A minibinder for zebrafish LYRM7

The starting design was a 67-residue minibinder that lay along the strands and against the helices of its target, the complex III assembly factor LYRM7 from Danio rerio.

Target sequence: MGTRLKVLRVFKDLHRTRRDVFRDDNRALTAARVKINEEFKKNKNETSDDNIKEMLKMARAVETILRESVIQAEHVDENKIVLRPRKSLLLENVPYCDAPSKKT

Starting design: MEATFLPDGTIEVTMTDEEFRRFKEENREAAAAGPIEFLKDFDPDEGRLPVPLNPEQREIVRRLRQQ

The binder's second and third strands paired, backbone to backbone, with the target's strands around Ile81 and Ile71, respectively. Binder residues Pro35, Ile36, Phe38, Leu39 and Phe42 rested on the target's helices. All structures and outcomes here were computed predictions, untested by experiment. Each mutant was made from the best binder so far, called the parent sequence.

The first mutant was M15F+I36V+R48P. In the binder's loops, Met15 had touched target Ile81, Ile36 had met target Val62, Ile65 and Leu66, and Arg48 had formed a salt bridge with target Glu74. After these changes, the binder showed a slight gain in predicted affinity and became the parent sequence. Phe15 added packing against target Asn79, Val36 kept only target Val62, and Pro48 met target Asp25 and Arg27. The new contacts may have outweighed those lost.

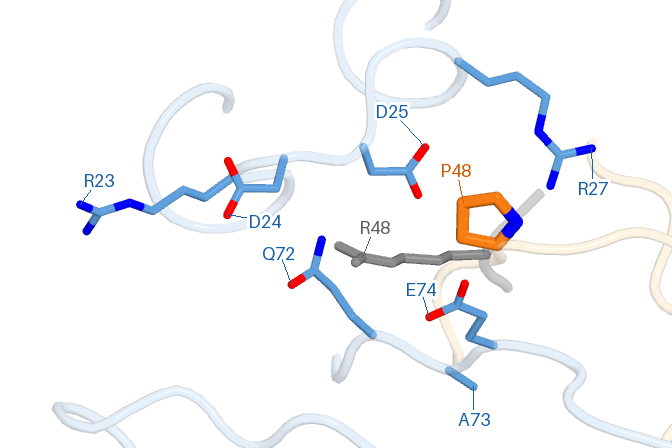
R48P with target Arg23, Asp25, Arg27, Gln72 and Glu74, showing the old side chain in gray, the new in orange and target residues in blue. Dashes in these pictures mark polar contacts in a single prediction; a bond that most other predictions lack is treated as absent in the text.

F15M+F42Y+P50V altered Phe15, along with Phe42, which lay on target Arg27, Ala28 and Ala31, and Pro50, on target Phe22. In their presence, predicted binding appeared essentially unaffected, and the parent sequence stayed. The binder shifted, and Tyr42 and Val50 made no lasting contact. New contacts with the target's tail may have compensated.

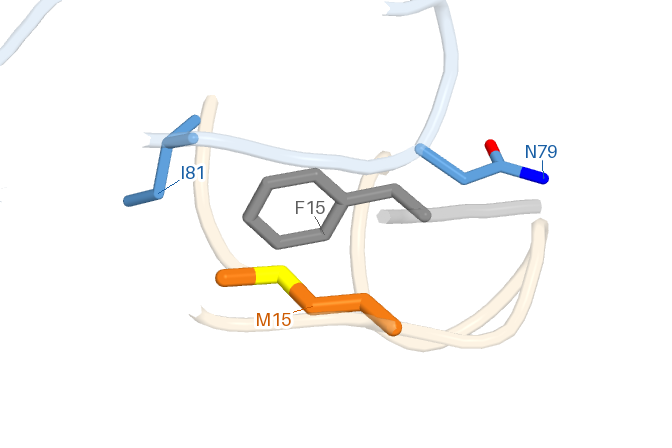
F15M with target Asn79 and Ile81.

V13D+V51L replaced two strand valines whose backbones bonded to target Ile81 and Ile71, respectively. The predicted effect was much weaker binding, and the mutant was dropped. No reliable binding arrangement emerged. A charged aspartate probably suited the greasy surface by target Leu83 poorly, although Leu51 could have contributed.

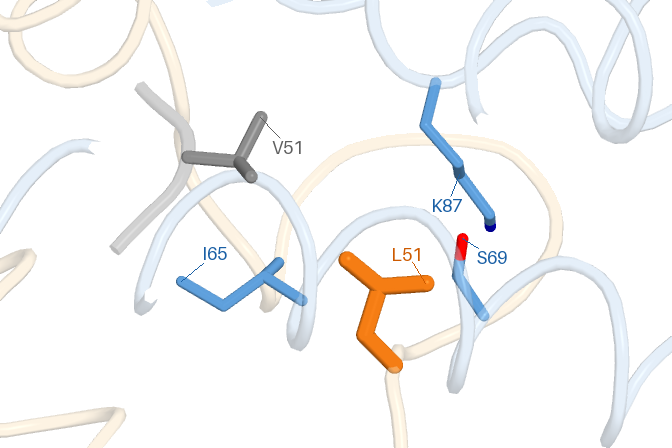
V51L with target Ile65, Ser69 and Lys87, the parent overlaid on the mutant's pose.

In V13L+K24R+A31F+D41P, only Val13 had steadily touched the target, resting on its Leu83. The modelled hold of this mutant was about unchanged, so it was not kept. Leu13 preserved valine's contacts and the three helix positions stayed off the target, which probably explained the tolerance.

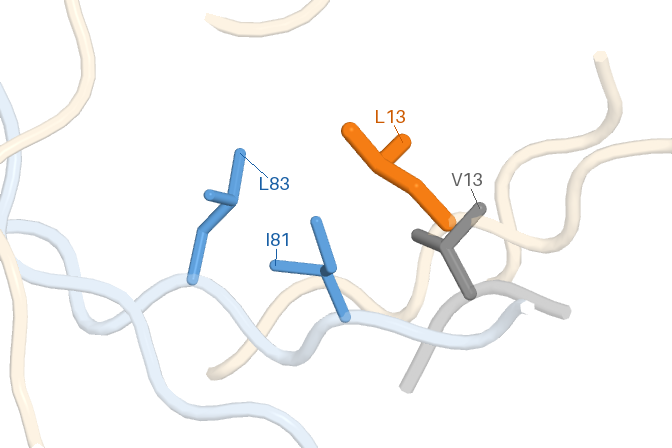
V13L with target Ile81 and Leu83.

Next came E12Q+D41P+D43F+P52L. Binder Glu12 had lain against target Lys80 and Val82, Pro52 had grazed target Ser69 and Val70, and neither aspartate had a steady partner. After these changes, the binder lost predicted affinity and was set aside. Its placement was too uncertain for contacts to explain why.

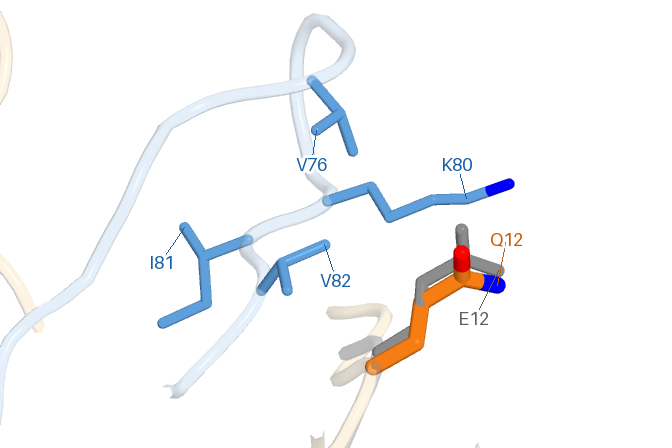
E12Q with target Val76, Lys80, Ile81 and Val82.

E12Q+K40A+P52L+L64R repeated two of those changes and added two at helix positions without steady target contacts. With this set, predicted binding appeared enhanced, and the mutant became the parent sequence. Gln12 kept glutamate's contacts, Leu52 settled on target Ser69, Arg64 brushed target Leu90, and binder Leu39 regained target Phe22. The extra packing may have helped. The comparison also cast suspicion on D43F, alone or with D41P, in the preceding mutant.

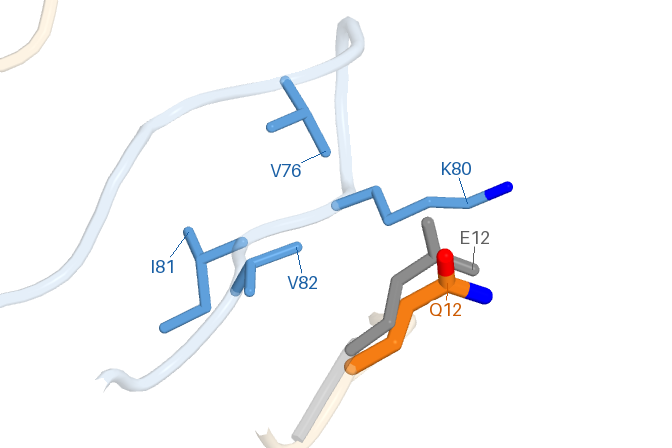
E12Q beside target Val76, Lys80, Ile81 and Val82.

T16K+F23W changed a loop threonine that skimmed target Asn79 and a first-helix phenylalanine on target Ile81. The expected effect was neither stronger nor weaker binding, and the parent sequence stood. Lys16 found no partner, while Trp23 still met only target Ile81, so the larger ring apparently added little.

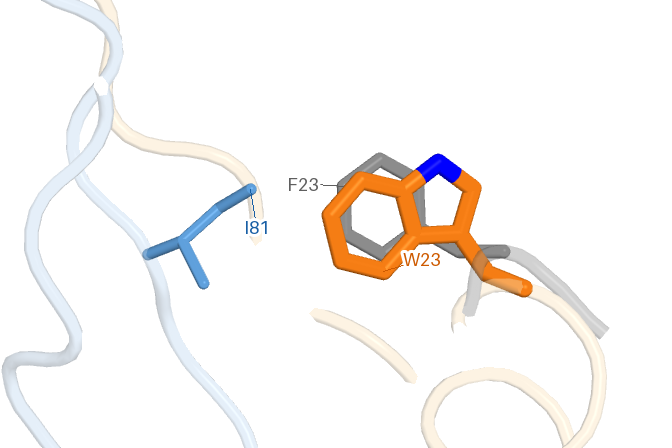
F23W with target Ile81.

Q12E+V13L+F15M+F42M revisited the stretch running along target Asn79 to Leu83, plus the ring on target Arg27, Ala28 and Ala31. This mutant's computed hold was much the same, and it was not adopted. Glu12 formed a salt bridge with target Lys80, while both methionines packed less widely than the rings had. Gains and losses may have cancelled.

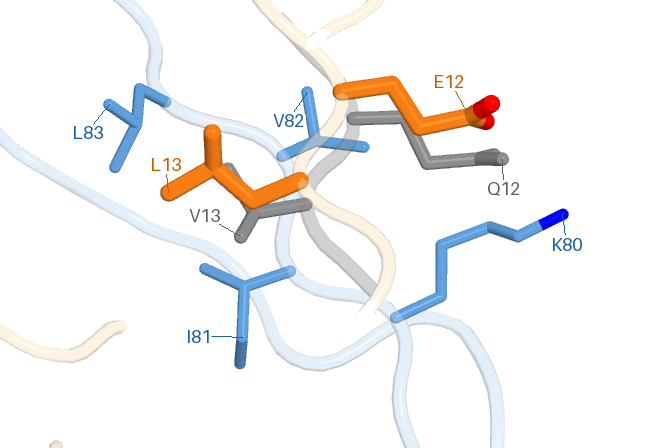
V13L and Q12E with target Lys80, Ile81, Val82 and Leu83.

In Q12E+V51I+R58K, Gln12 had touched target Lys80 and Val82, Val51 had paired with target Ile71, and third-helix Arg58 had hydrogen-bonded to target Ser69 and the backbone of Glu68. Afterward, predicted affinity was level with the parent sequence, which was retained. Ile51 reached target Ala73, and Lys58 kept the serine bond alone, suggesting that lysine could partly stand in for arginine.

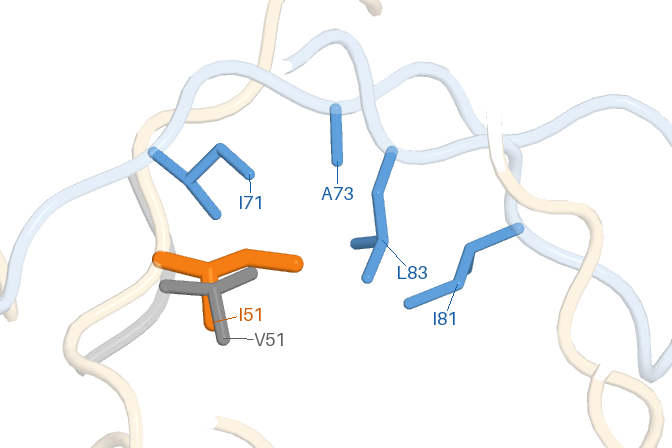
V51I with target Ile71, Ala73, Ile81 and Leu83.

V13L+L49M altered strand residues paired with target Ile81 and Ala73. With both present, modelled binding appeared unaffected, and neither was carried forward. Both pairings survived, probably because backbone hydrogen bonds can accommodate an exchange of similar nonpolar side chains.

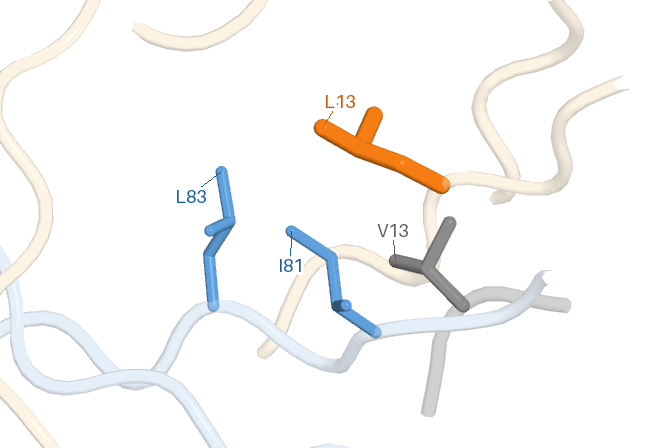
V13L beside target Ile81 and Leu83.

G9V+R58Q replaced a second-strand glycine grazing target Pro85 and the arginine bonded to target Glu68 and Ser69. The predicted effect was weaker binding, so the parent sequence stayed. Val9 reached target Leu90, and Gln58 kept only the serine bond. Lysine had also lost the backbone bond without evident cost, so the missing positive charge or the loss of glycine's flexibility seemed likelier causes.

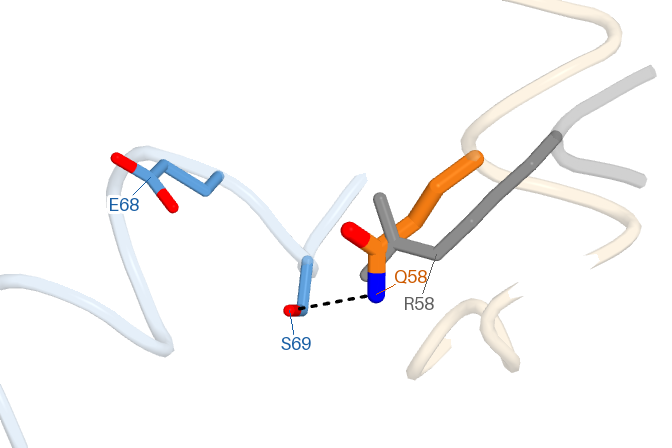
R58Q with target Glu68 and Ser69.

In I11Y+F15L, second-strand Ile11 had rested on target Leu83, and Phe15 on target Asn79 and Ile81. This mutant's predicted hold was weaker, and it was discarded. Tyr11 retained isoleucine's contacts, whereas Leu15 stopped packing against target Asn79. Losing the ring at position 15 may have mattered, but neither change was tested alone.

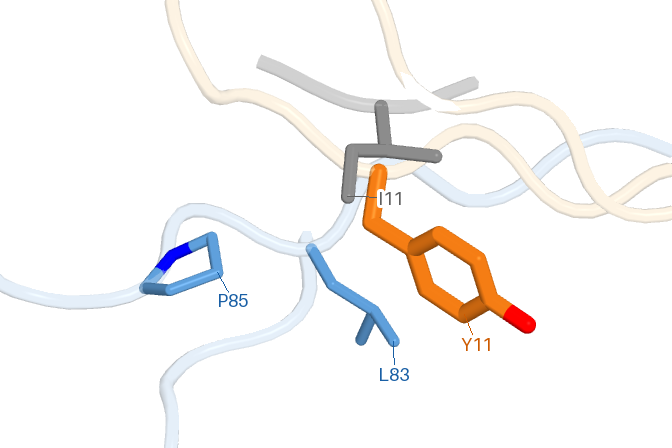
I11Y with target Leu83 and Pro85.

Q12E+F15M+L52V+R64A changed Gln12 and Phe15 again, together with Leu52 on target Ser69 and Arg64 at the edge of target Leu90. After these changes, the binder showed a probable loss of predicted affinity and was not kept. Glu12 bridged to target Lys80, but Met15 packed less widely, Val52 made only glancing contact and Ala64 made none. Thinner packing may have outweighed the salt bridge.

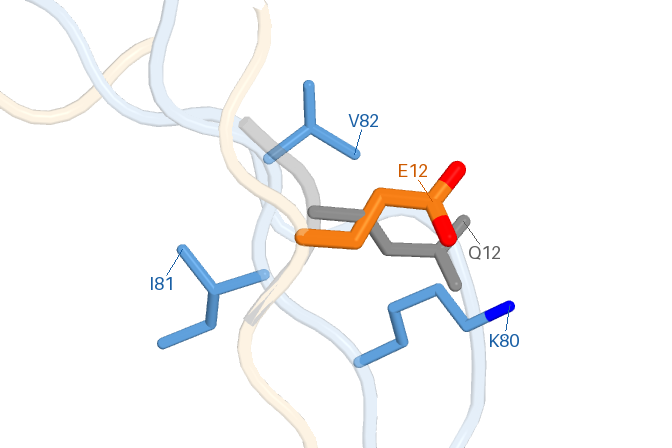
Q12E with target Lys80, Ile81 and Val82.

F15N+F38Y+P44T+R65N involved Phe15 and three other sites. Second-helix Phe38 had nestled among target Phe22, Ala31, Ala32 and Lys35, the Pro44 backbone had bonded to target His75, and Arg65 had lain on target Leu90. With these changes, predicted binding appeared greatly diminished, and the mutant was dropped. It could not be placed reliably. Adding polar groups at two nonpolar packing sites was a plausible cause.

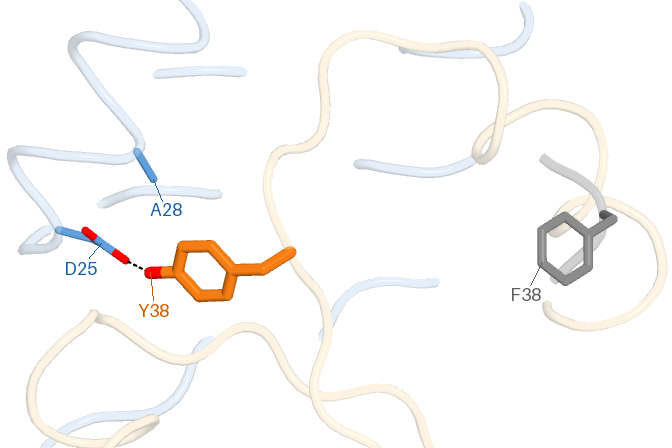
F38Y with target Asp25 and Ala28, the parent overlaid on the mutant's pose.

In I11Y+F20Y+F23L+P50Q, Ile11 had touched target Leu83, both first-helix phenylalanines target Ile81, and Pro50 target Phe22. The expected effect was neither stronger nor weaker binding, leaving the parent sequence in place. Tyr11 reached target Pro95 to Cys97, Tyr20 hydrogen-bonded to target His75, and Gln50 to target Asp25. However, Tyr20 and Leu23 both left target Ile81, which perhaps offset those gains.

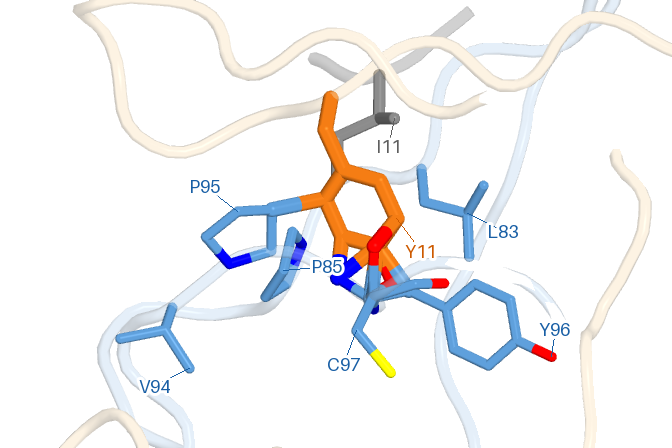
I11Y with target Leu83, Pro85, Val94, Pro95, Tyr96 and Cys97.

E2R+V13L+E46K changed Glu2, which had no steady contact, Val13 on target Leu83, and Glu46, whose loop backbone bonded to target Arg27. This mutant's modelled hold was stronger, and it became the parent sequence. Contacts at all three positions stayed the same and did not explain the gain. Since V13L had appeared in several neutral mutants, the two charge reversals may have been responsible.

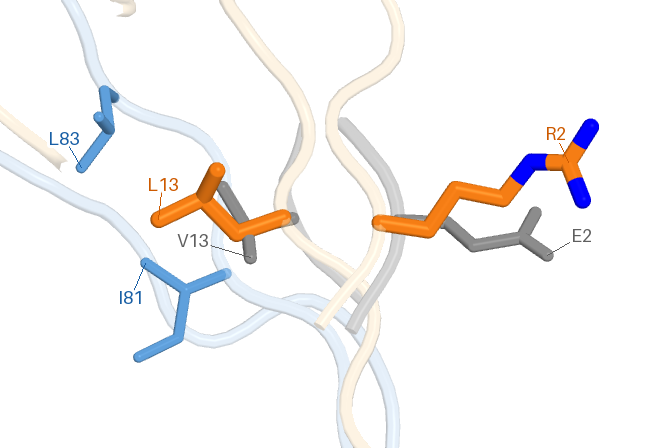
V13L and E2R, with target Ile81 and Leu83.

In L13V+P44Y+L49T+R58F, Leu13 and Leu49 had paired with the target's strands, Pro44 had brushed target His75, and Arg58 had bonded to target Glu68 and Ser69. After these changes, the binder showed a large loss of predicted affinity and was set aside. Val13 and Thr49 kept their pairing and Tyr44 made only light contact, but Phe58 lost touch with the target. Its ring offered neither arginine's charge nor its hydrogen bonds, which probably contributed.

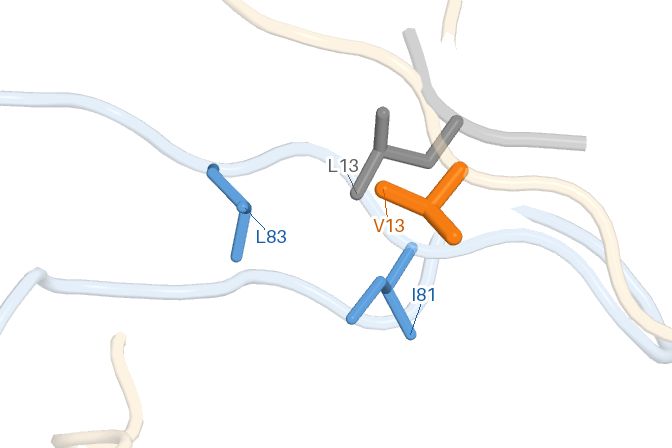
L13V with target Ile81 and Leu83.

P50Y+R65Q replaced the third-strand proline on target Phe22 and a third-helix arginine then bonded to the backbone of target Arg86 and Leu89. With this pair, predicted binding appeared enhanced, and the mutant became the parent sequence. Tyr50 spread across target Phe22, Asp25, Ala28, Val70 and Gln72, hydrogen-bonding to the aspartate and glutamine, while Gln65 only skimmed the surface. Tyrosine was the likelier contributor, since its ring and hydroxyl matched this partly greasy, partly polar site.

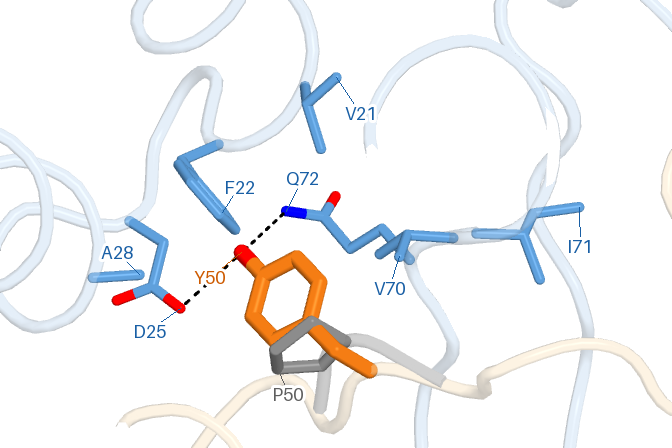
P50Y with target Phe22, Asp25, Ala28, Val70 and Gln72.

F15M+L49I+V51I altered Phe15 on target Asn79 and Ile81, Leu49 on target Ala73, and Val51 on target Ile71. The predicted effect was probably weaker binding, and the parent sequence was retained. Backbone pairing persisted, but Met15 no longer packed against target Asn79, and the Ile51 side chain moved to target Leu83. These small rearrangements may have loosened the fit.

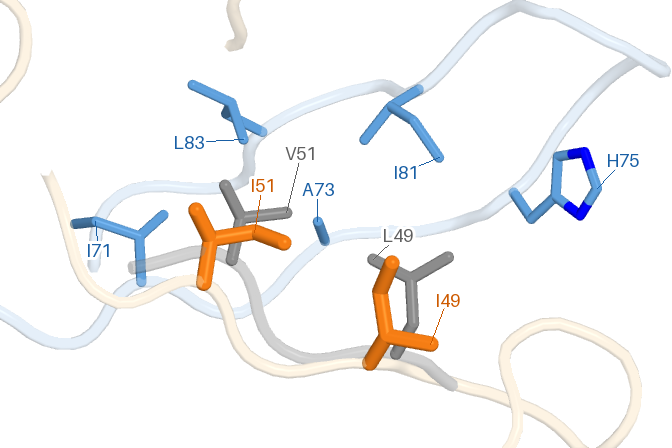
V51I and L49I with target Ile71, Ala73, His75, Ile81 and Leu83.

The best design overall was the P50Y+R65Q mutant, which also carried M15F+I36V+R48P, E12Q+K40A+P52L+L64R and E2R+V13L+E46K. It was predicted to bind far better than the starting design, with a confidently modelled interface.

Final design: MRATFLPDGTIQLTFTDEEFRRFKEENREAAAAGPVEFLADFDPDKGPLYVLLNPEQREIVRRRQQQ

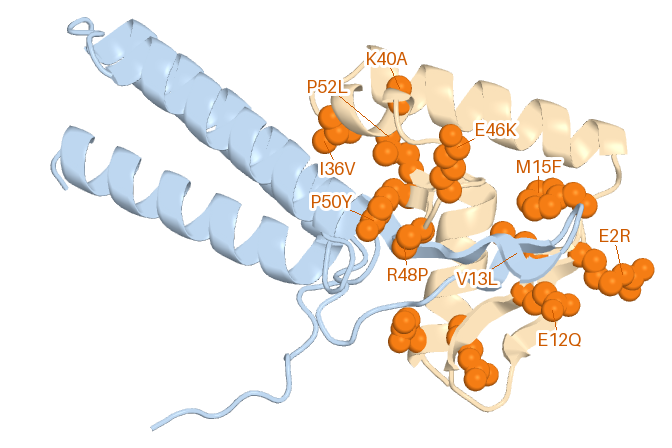
The final complex, with the target in pale blue, the binder in pale orange and side chains that differ from the start as orange spheres.

Taken together, the predictions favored a binder that paired its backbone with both target strands, through positions 11, 13 and 15 on one side and 49, 51 and 53 on the other. They favored nonpolar cover for target Ile81 and Leu83, from Ile11, valine or leucine at 13, and aromatic rings at 15, 20 and 23. On the helical face, the favored design set Phe38 and Leu39 against target Phe22 and reached target Asp25 and Gln72 with Tyr50. Position 58 seemed to want a positively charged hydrogen-bond donor for target Ser69, whereas a salt bridge from position 12 brought no evident benefit. The predictions argued against aspartate at 13, added polarity at 15 or 38, and phenylalanine at 58, and more tentatively against valine at 9 and phenylalanine at 43. Because every mutant combined changes, each of these preferences remained an inference.